Designing a minibinder against an HTH LytTR-type domain-containing protein

The target is an HTH LytTR-type domain-containing protein from Paenibacillaceae.

Target sequence: MAGLAVQTRDLYEDFEVERDILFFKLGSHGQVSFHGQNYNLKKRMSADEVQTLTRHASFVRLKSDCYVNAGKVSSIEDDRLYFGAKDAKSLTVSKRQQQLVRERMGR

Starting binder sequence: GLVNVFNDPDLIIEINKKFLKQIEKALKVAKKVKKEKGLSNEETLEEMLKHSDDDNFRRMLKFILKEAKGNNFEKALEKIVKAIRSQ

The two are predicted to dock like this:
């Protein structure tokens, strides 16, 4: 039993972007800004990594450079998406963008 | 709020300073593991995480250590503590 399941794995195999990231924004030259509930991280990613990220089913494209995790949206008020915490991050969204998010939330 | 804890050209990280006490606890565990020797990086991280029941803290710690790591979690955590205390 002990020798079968545990391979030399990346420390981060049980960390998944859809679990922790509220939204991400694309910058120039492969820069991606990840926005979590209690942290921000900006890093340079390869073109292939960015492509994989932007194809992730959990994220809705709001703009050419902004992708939101619809499963993390707690409310939509005053043309803004909110993500639950009192001092929570928010995103300004058009009525069309709100519709896109609601459809992915199953609302 | 958020405090910058890493500011390299290719990696910028900000974290919520409310986690300072939990980070200090994790640092104490990392130092203990270093002194005792023999644990892998994965085993050390798991030991550090056992001392927190805050799921948001545990997920944040995994993420930032993945992105900020060398093989020395102790030094990474010391840098974070220093940054938060300096605001």
């Amino acid at each position: 039993m002990a020798g079968l399941a545990v391979q030399t794995r990346d420390l981060y195999e049980d960390f998944e972007v859809e679990r922790d990231i509220l939204f991400f924004k694309l910058g120039s030259h492969g820069q991606v800004s990840f926005h979590g509930q209690n942290y921000n991280l900006k890093k340079r990613m390869s073109a292939d990594e960015v492509q994989t990220l932007t194809r992730h089913a959990s994220f809705v494209r709001l703009k050419s450079d902004c992708y939101v995790n619809a499963g993390k949206v707690s409310s939509i008020e005053d043309d803004r998406l909110y993500f639950g915490a009192k001092d929570a991050k928010s995103l300004t969204v058009s009525k069309r963008q709100q519709q896109l998010v609601r459809e992915r939330m199953g609302r | 709020g958020l405090v910058n804890v890493f500011n390299d050209p290719d990696l910028i990280i900000e974290i919520n300073k409310k986690f300072l006490k939990q980070i200090e606890k994790a640092l104490k565990v990392a130092k203990k593991v270093k002194k005792e020797k023999g644990l892998s990086n994965e085993e050390t991280l798991e030991e550090m995480l056992k001392h927190s029941d805050d799921d948001n803290f545990r997920r944040m710690l995994k993420f930032i250590l993945k992105e900020a790591k060398g093989n020395n979690f102790e030094k990474a955590l010391e840098k974070i503590v220093k940054a938060i205390r300096s605001q």

All structures and binding effects described here are predicted by computation, and none has been measured.

1. The first candidate makes the replacements D10G and R59G in the starting binder, our initial working design. Loop residue D10 forms a salt bridge with target R44, and R59, in helix 3, forms one with target D20. The pair is predicted to be very harmful. Both glycines only graze the target, so losing the charge pairs is a plausible cause, though their effects cannot be separated.

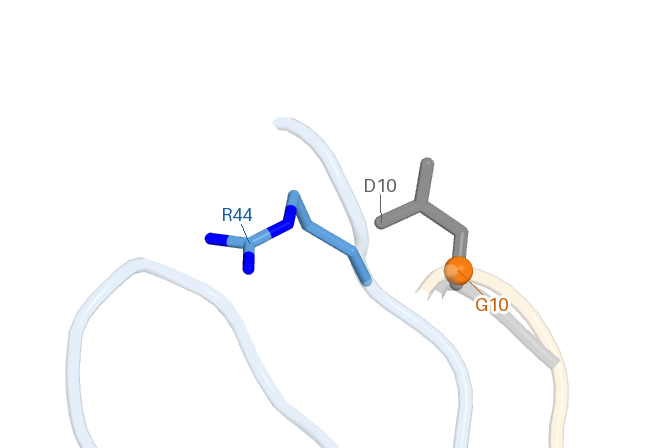
D10G beside target R44, with the old side chain in gray, the new one in orange and the target in blue. In every panel, a dashed line is a polar contact in that particular model; the description keeps to bonds found in a majority of the models.

2. D10G, which removes the bridge to target R44, now comes with L49Y at a helix 2 position with no lasting target contact. This candidate is expected to reduce affinity sharply. Binder G10 makes a backbone hydrogen bond with target R44, while Y49 stays off the interface. The contacts do not reveal which replacement is costly.

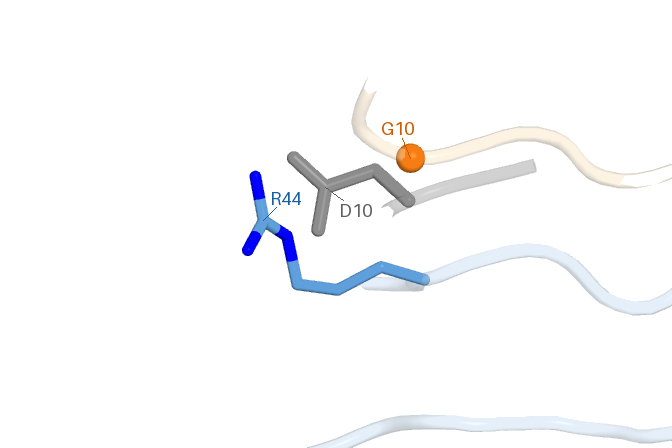
D10G and target R44.

3. N56E and R59G both alter helix 3, where N56 brushes target N38 and R59 pairs with target D20. Together they are predicted to be strongly harmful. Binder E56 hydrogen-bonds to target Q37 and N38, but the binder shifts and its N16 loses a hydrogen bond to N38. The missing salt bridge may outweigh the new contacts.

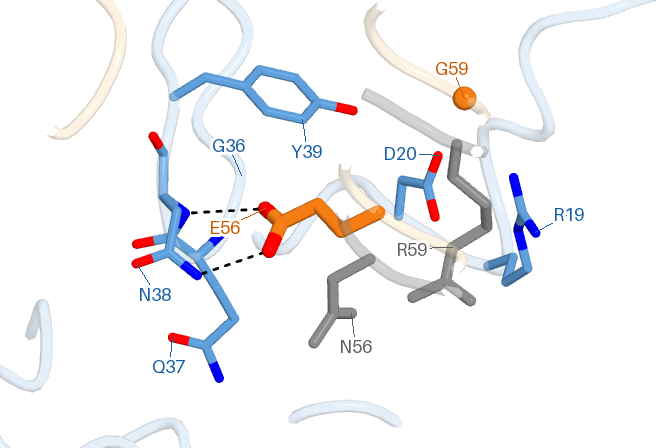
N56E and R59G among target R19, D20, Q37, N38 and Y39.

4. This candidate combines I13Q in the binder's strand with E42T in helix 2. I13 rests against target L41, and E42 against target L11. The replacements are expected to reduce affinity greatly. No reliable bound arrangement emerges, so we can only suspect that polar glutamine is a poor partner for the target's leucine.

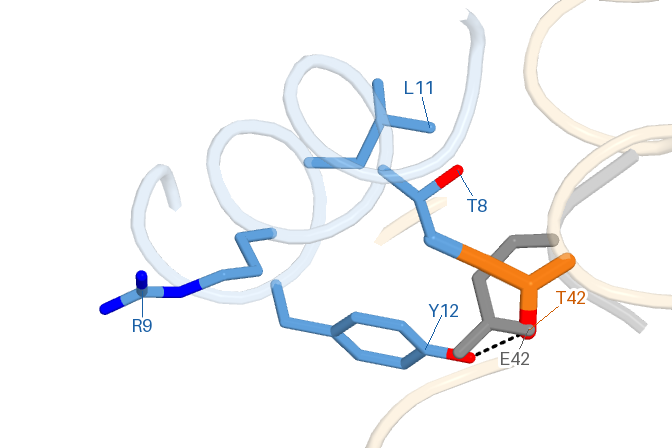
E42T near target T8, R9, L11 and Y12.

5. L2Y changes a loop residue that lightly touches target N38, Y39, N40 and K89, and M60I changes a helix 3 residue lying against target Y39. The combination is predicted to be harmful. Binder Y2 presses more closely on those neighbors and I60 still meets Y39. Binder K18 gains a salt bridge with target D87, but N16 loses a hydrogen bond to target N38, which may offset the gains.

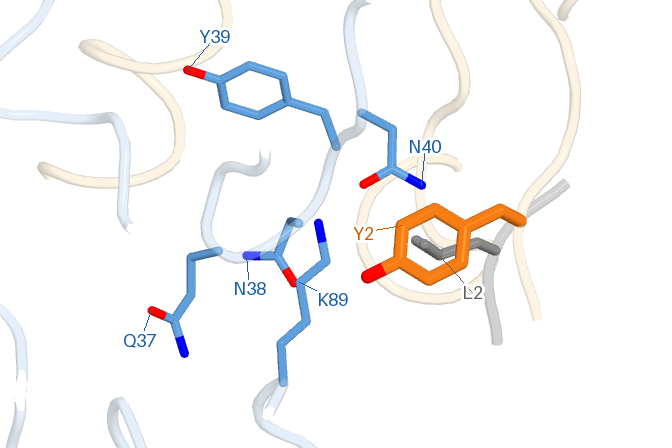
L2Y with target N38, Y39, N40 and K89.

6. M60F and L65I replace helix 3 residues that contact target Y39 and skim target Y12, respectively. The pair is predicted to be harmless but no improvement, so the working design stays. In a shifted pose, binder F60 and F19 both meet Y39, while I65 has no stable contact. Position 60 apparently tolerates an aromatic ring.

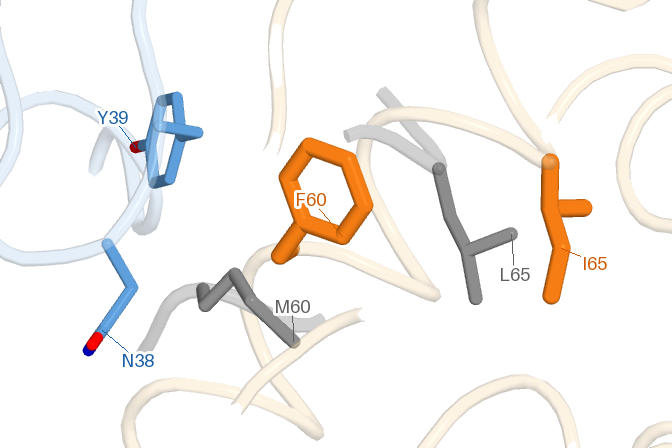
M60F and L65I, shown with target N38 and Y39.

7. L2Y and D10G now come together, changing the leucine loosely touching target N38 through N40 and the aspartate paired with target R44. This candidate is expected to enhance affinity and becomes the working design. Y2 lies against target N40 and K42, and G10 bonds to R44 backbone to backbone. The binder resettles: its D8 takes over from E67 in bridging to target K43, and its I13 and F19 reach target Y39. Both replacements fared badly with other partners, so the benefit may depend on their combination.

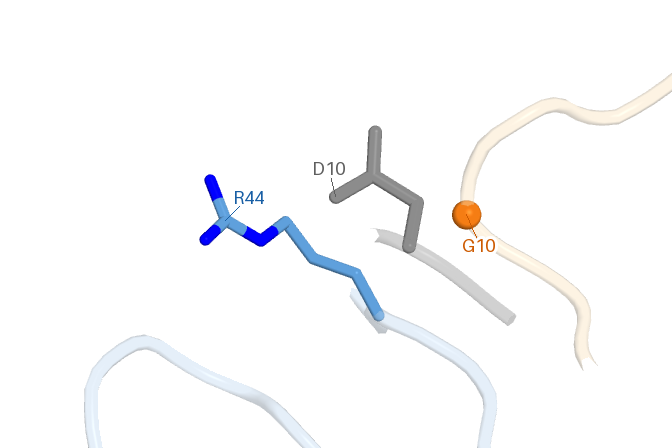
D10G next to target R44.

8. L11G removes a strand side chain resting on target K43, and F19W enlarges a helix 1 ring touching target N38 and Y39. The result is predicted to be very harmful. G11 keeps only faint contacts and W19 retains only N38, while the binder moves and its D8 loses the bridge to K43. Flexible glycine may loosen the strand, though tryptophan could also fit poorly.

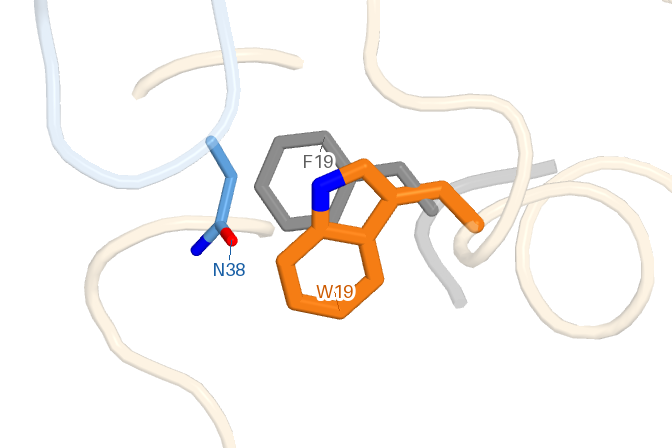
F19W near target N38, with the old binder overlaid on the new pose.

9. Next come I12Q and K66I. In the strand, I12 meets target K42 through both packing and a backbone hydrogen bond; in helix 3, K66 leans on target Y12. The pair is predicted to be helpful, and both enter the working design. Q12 keeps the backbone bond, I66 contacts target L11, and binder Y2 and N56 gain contacts with target L41 and N38, respectively. The hydrophobic match at position 66 may contribute, but neither replacement is tested alone.

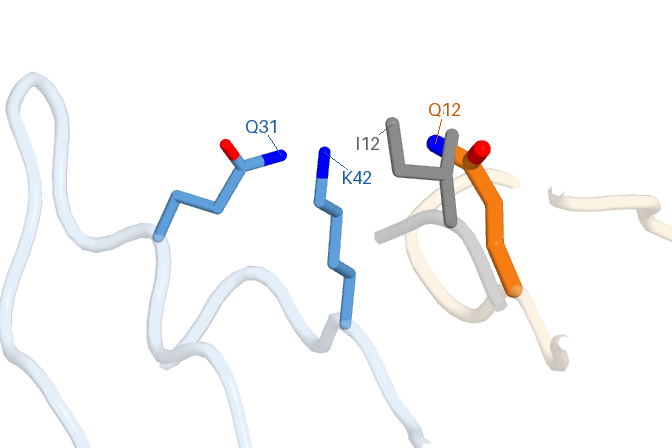
I12Q beside target Q31 and K42.

10. Y2T removes the ring lying across target N40, L41 and K42, while Q12Y changes the residue bonded to the K42 backbone. This is expected to reduce affinity substantially. Binder Y12 preserves that bond, but T2 makes no lasting contact, and hydrogen bonds to target R44 and N38 disappear. The ring at position 2 may help seat the whole strand.

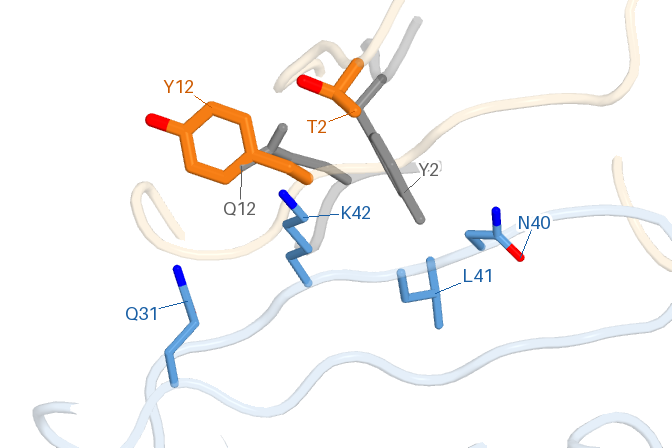
Q12Y and Y2T with target Q31, N40, L41 and K42.

11. I13L reshapes the side chain against target Y39 and L41, and R59F replaces the salt-bridge partner of target D20. The candidate is predicted to be highly harmful. Binder L13 keeps its neighbors, and F59 reaches a broad patch including target V17, I21 and F34. However, the bridge is gone and binder Y2 slides to target Y39. Added hydrophobic contact apparently cannot repay these changes.

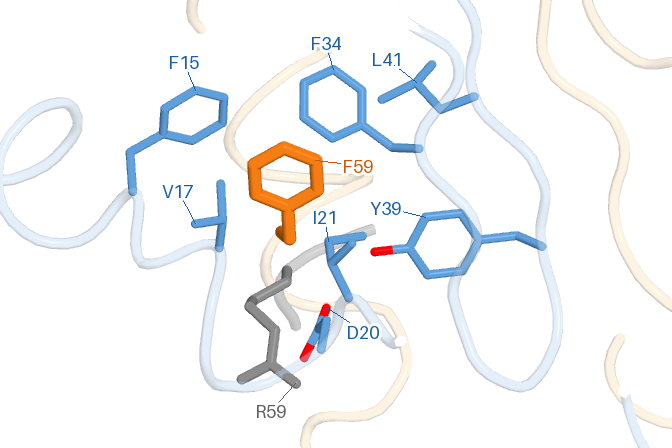
R59F among target V17, D20, I21, F34 and Y39, with the old binder overlaid on the new pose.

12. K18Y and A68Y place tyrosines in helices 1 and 3, where K18 just grazes target N38 and A68 has no regular partner. They are expected to reduce affinity markedly. Neither ring engages the target, yet the binder shifts and its Y2 leaves target N40 through K42. The effect is probably indirect.

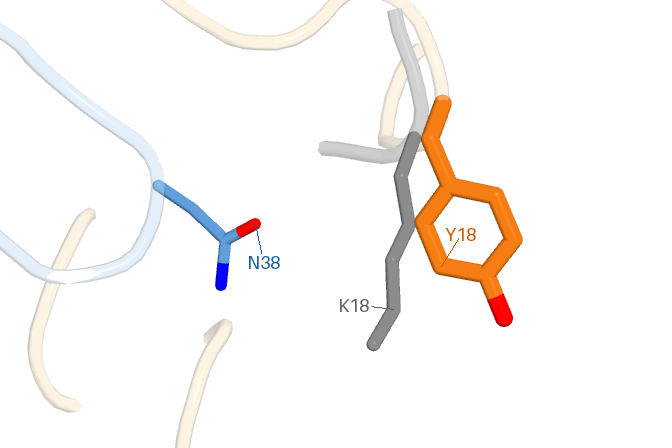
K18Y and target N38.

13. G10W and E14I alter residues whose backbones bond to target R44 and N40; E14 also makes a further hydrogen bond to N40. The pair is predicted to be very harmful. Both backbone bonds survive and W10 lies against R44, but the additional N40 bond is lost and binder Y2 is displaced. Either bulk at position 10 or lost polarity at 14 could be responsible.

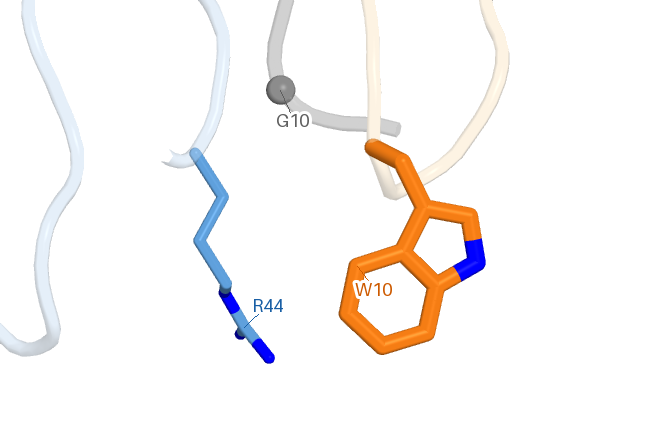
G10W beside target R44, with the old binder overlaid on the new pose.

14. I66V and E67V change helix 3, where I66 contacts target L11 and E67 brushes target L11 and Y12. This candidate is expected to reduce affinity greatly. V66 meets target F15, V67 has no stable contact, and the binder's D8 loses its bridge to target K43. Valine favors helices poorly, so adjacent valines may unsettle this one.

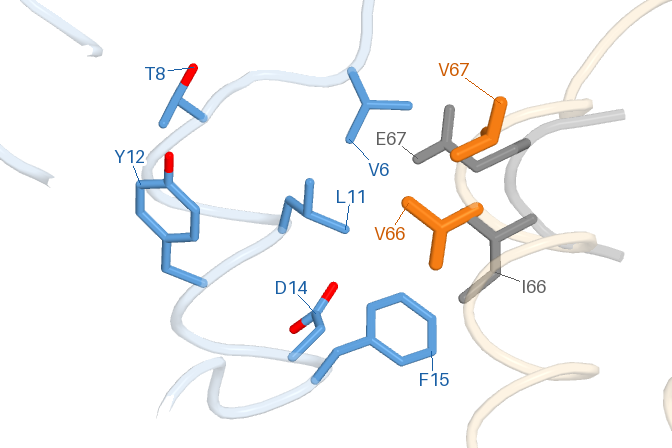
I66V and E67V near target L11, Y12, D14 and F15.

15. L11P and I66L replace the binder residues resting on target K43 and target L11, respectively. They are predicted to be strongly harmful. P11 touches target L41 and K43, but L66 makes only glancing contact, and the bridge from binder D8 to K43 breaks as the pose changes. Proline restricts the backbone and may distort the strand.

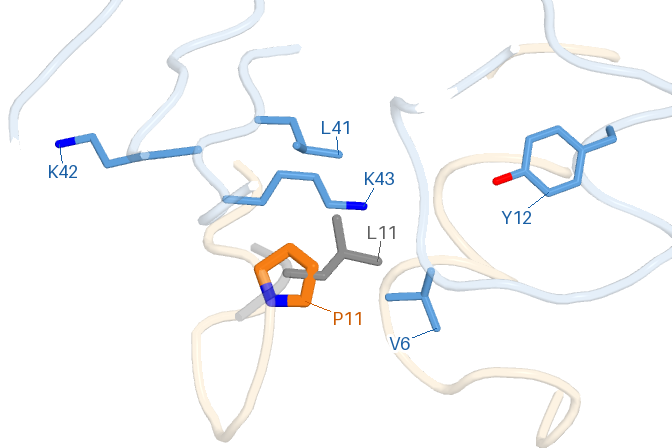
L11P with target L41, K42 and K43.

16. I15Q changes a strand residue that skims target N38 and Y39, while N56S shortens one that hydrogen-bonds to target D20 and N38. The pair is expected to reduce affinity sharply. Q15 has no lasting contact, S56 loses those bonds, and binder N16 also gives up a bond to N38. Serine may be too short, and losing isoleucine could disturb the binder's own fold.

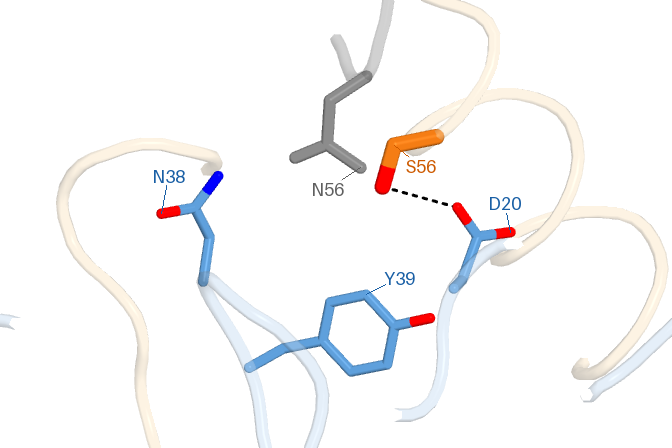
N56S near target D20, N38 and Y39.

17. N56E lengthens that same partner of target D20 and N38, and I66Q replaces the isoleucine against target L11. This candidate is predicted to be helpful and becomes the working design. E56 hydrogen-bonds to the backbone of target Q37 and N38 and to the N38 side chain, while Q66 settles against target Y12. Glutamate's reach plausibly suits this target loop. Its similar contacts in candidate 3 suggest that R59G was the liability there, although the backgrounds differ.

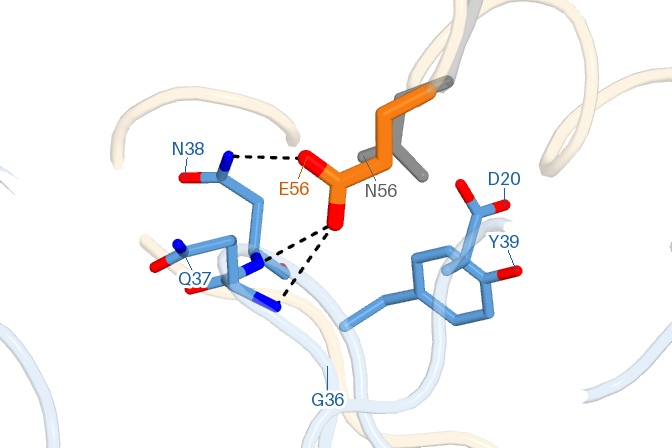
N56E among target D20, G36, Q37, N38 and Y39.

Candidate 17 is the best design overall. It carries L2Y, D10G, I12Q, N56E and K66Q, which together are expected to enhance affinity greatly over the start.

Final binder sequence: GYVNVFNDPGLQIEINKKFLKQIEKALKVAKKVKKEKGLSNEETLEEMLKHSDDDEFRRMLKFILQEAKGNNFEKALEKIVKAIRSQ

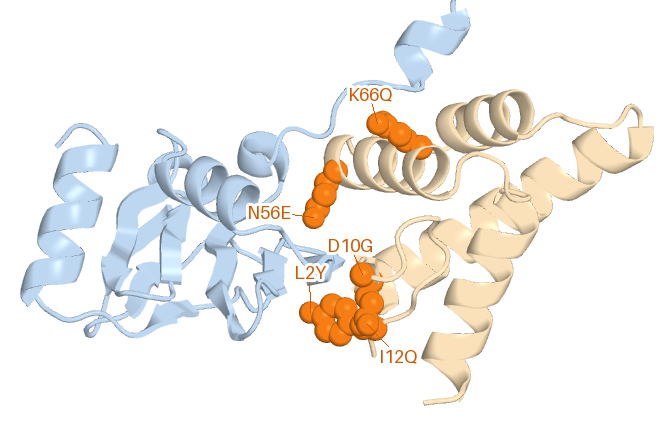
The final complex, with the target in pale blue, the binder in pale orange and side chains that differ from the start as orange spheres.

What does this target want? Because replacements came in pairs, preferences at single positions remain inferences. The predictions favor a binder strand paired along target N38 through R44, held by backbone hydrogen bonds from binder positions 10, 12, 14 and 16. Around it, they favor tyrosine at 2 together with glycine at 10, hydrophobic leucine and isoleucine at 11 and 13, and hydrogen-bonding side chains at 14 and 16. Glutamine serves at 12, and aspartate at 8 complements target K43.

In helix 3, the predictions favor glutamate at 56 for target Q37 and N38, arginine at 59 for target D20, and hydrophobic side chains at 60 and 63 for target Y39, F15 and L41. Isoleucine and glutamine at 66 each appear in an improved design. The predictions disfavor removing binder R59 or Y2, putting glycine or proline at 11, and making 13 or 15 polar. They also disfavor added bulk that comes with moving binder Y2 off target N40 through K42, even when it brings new contacts.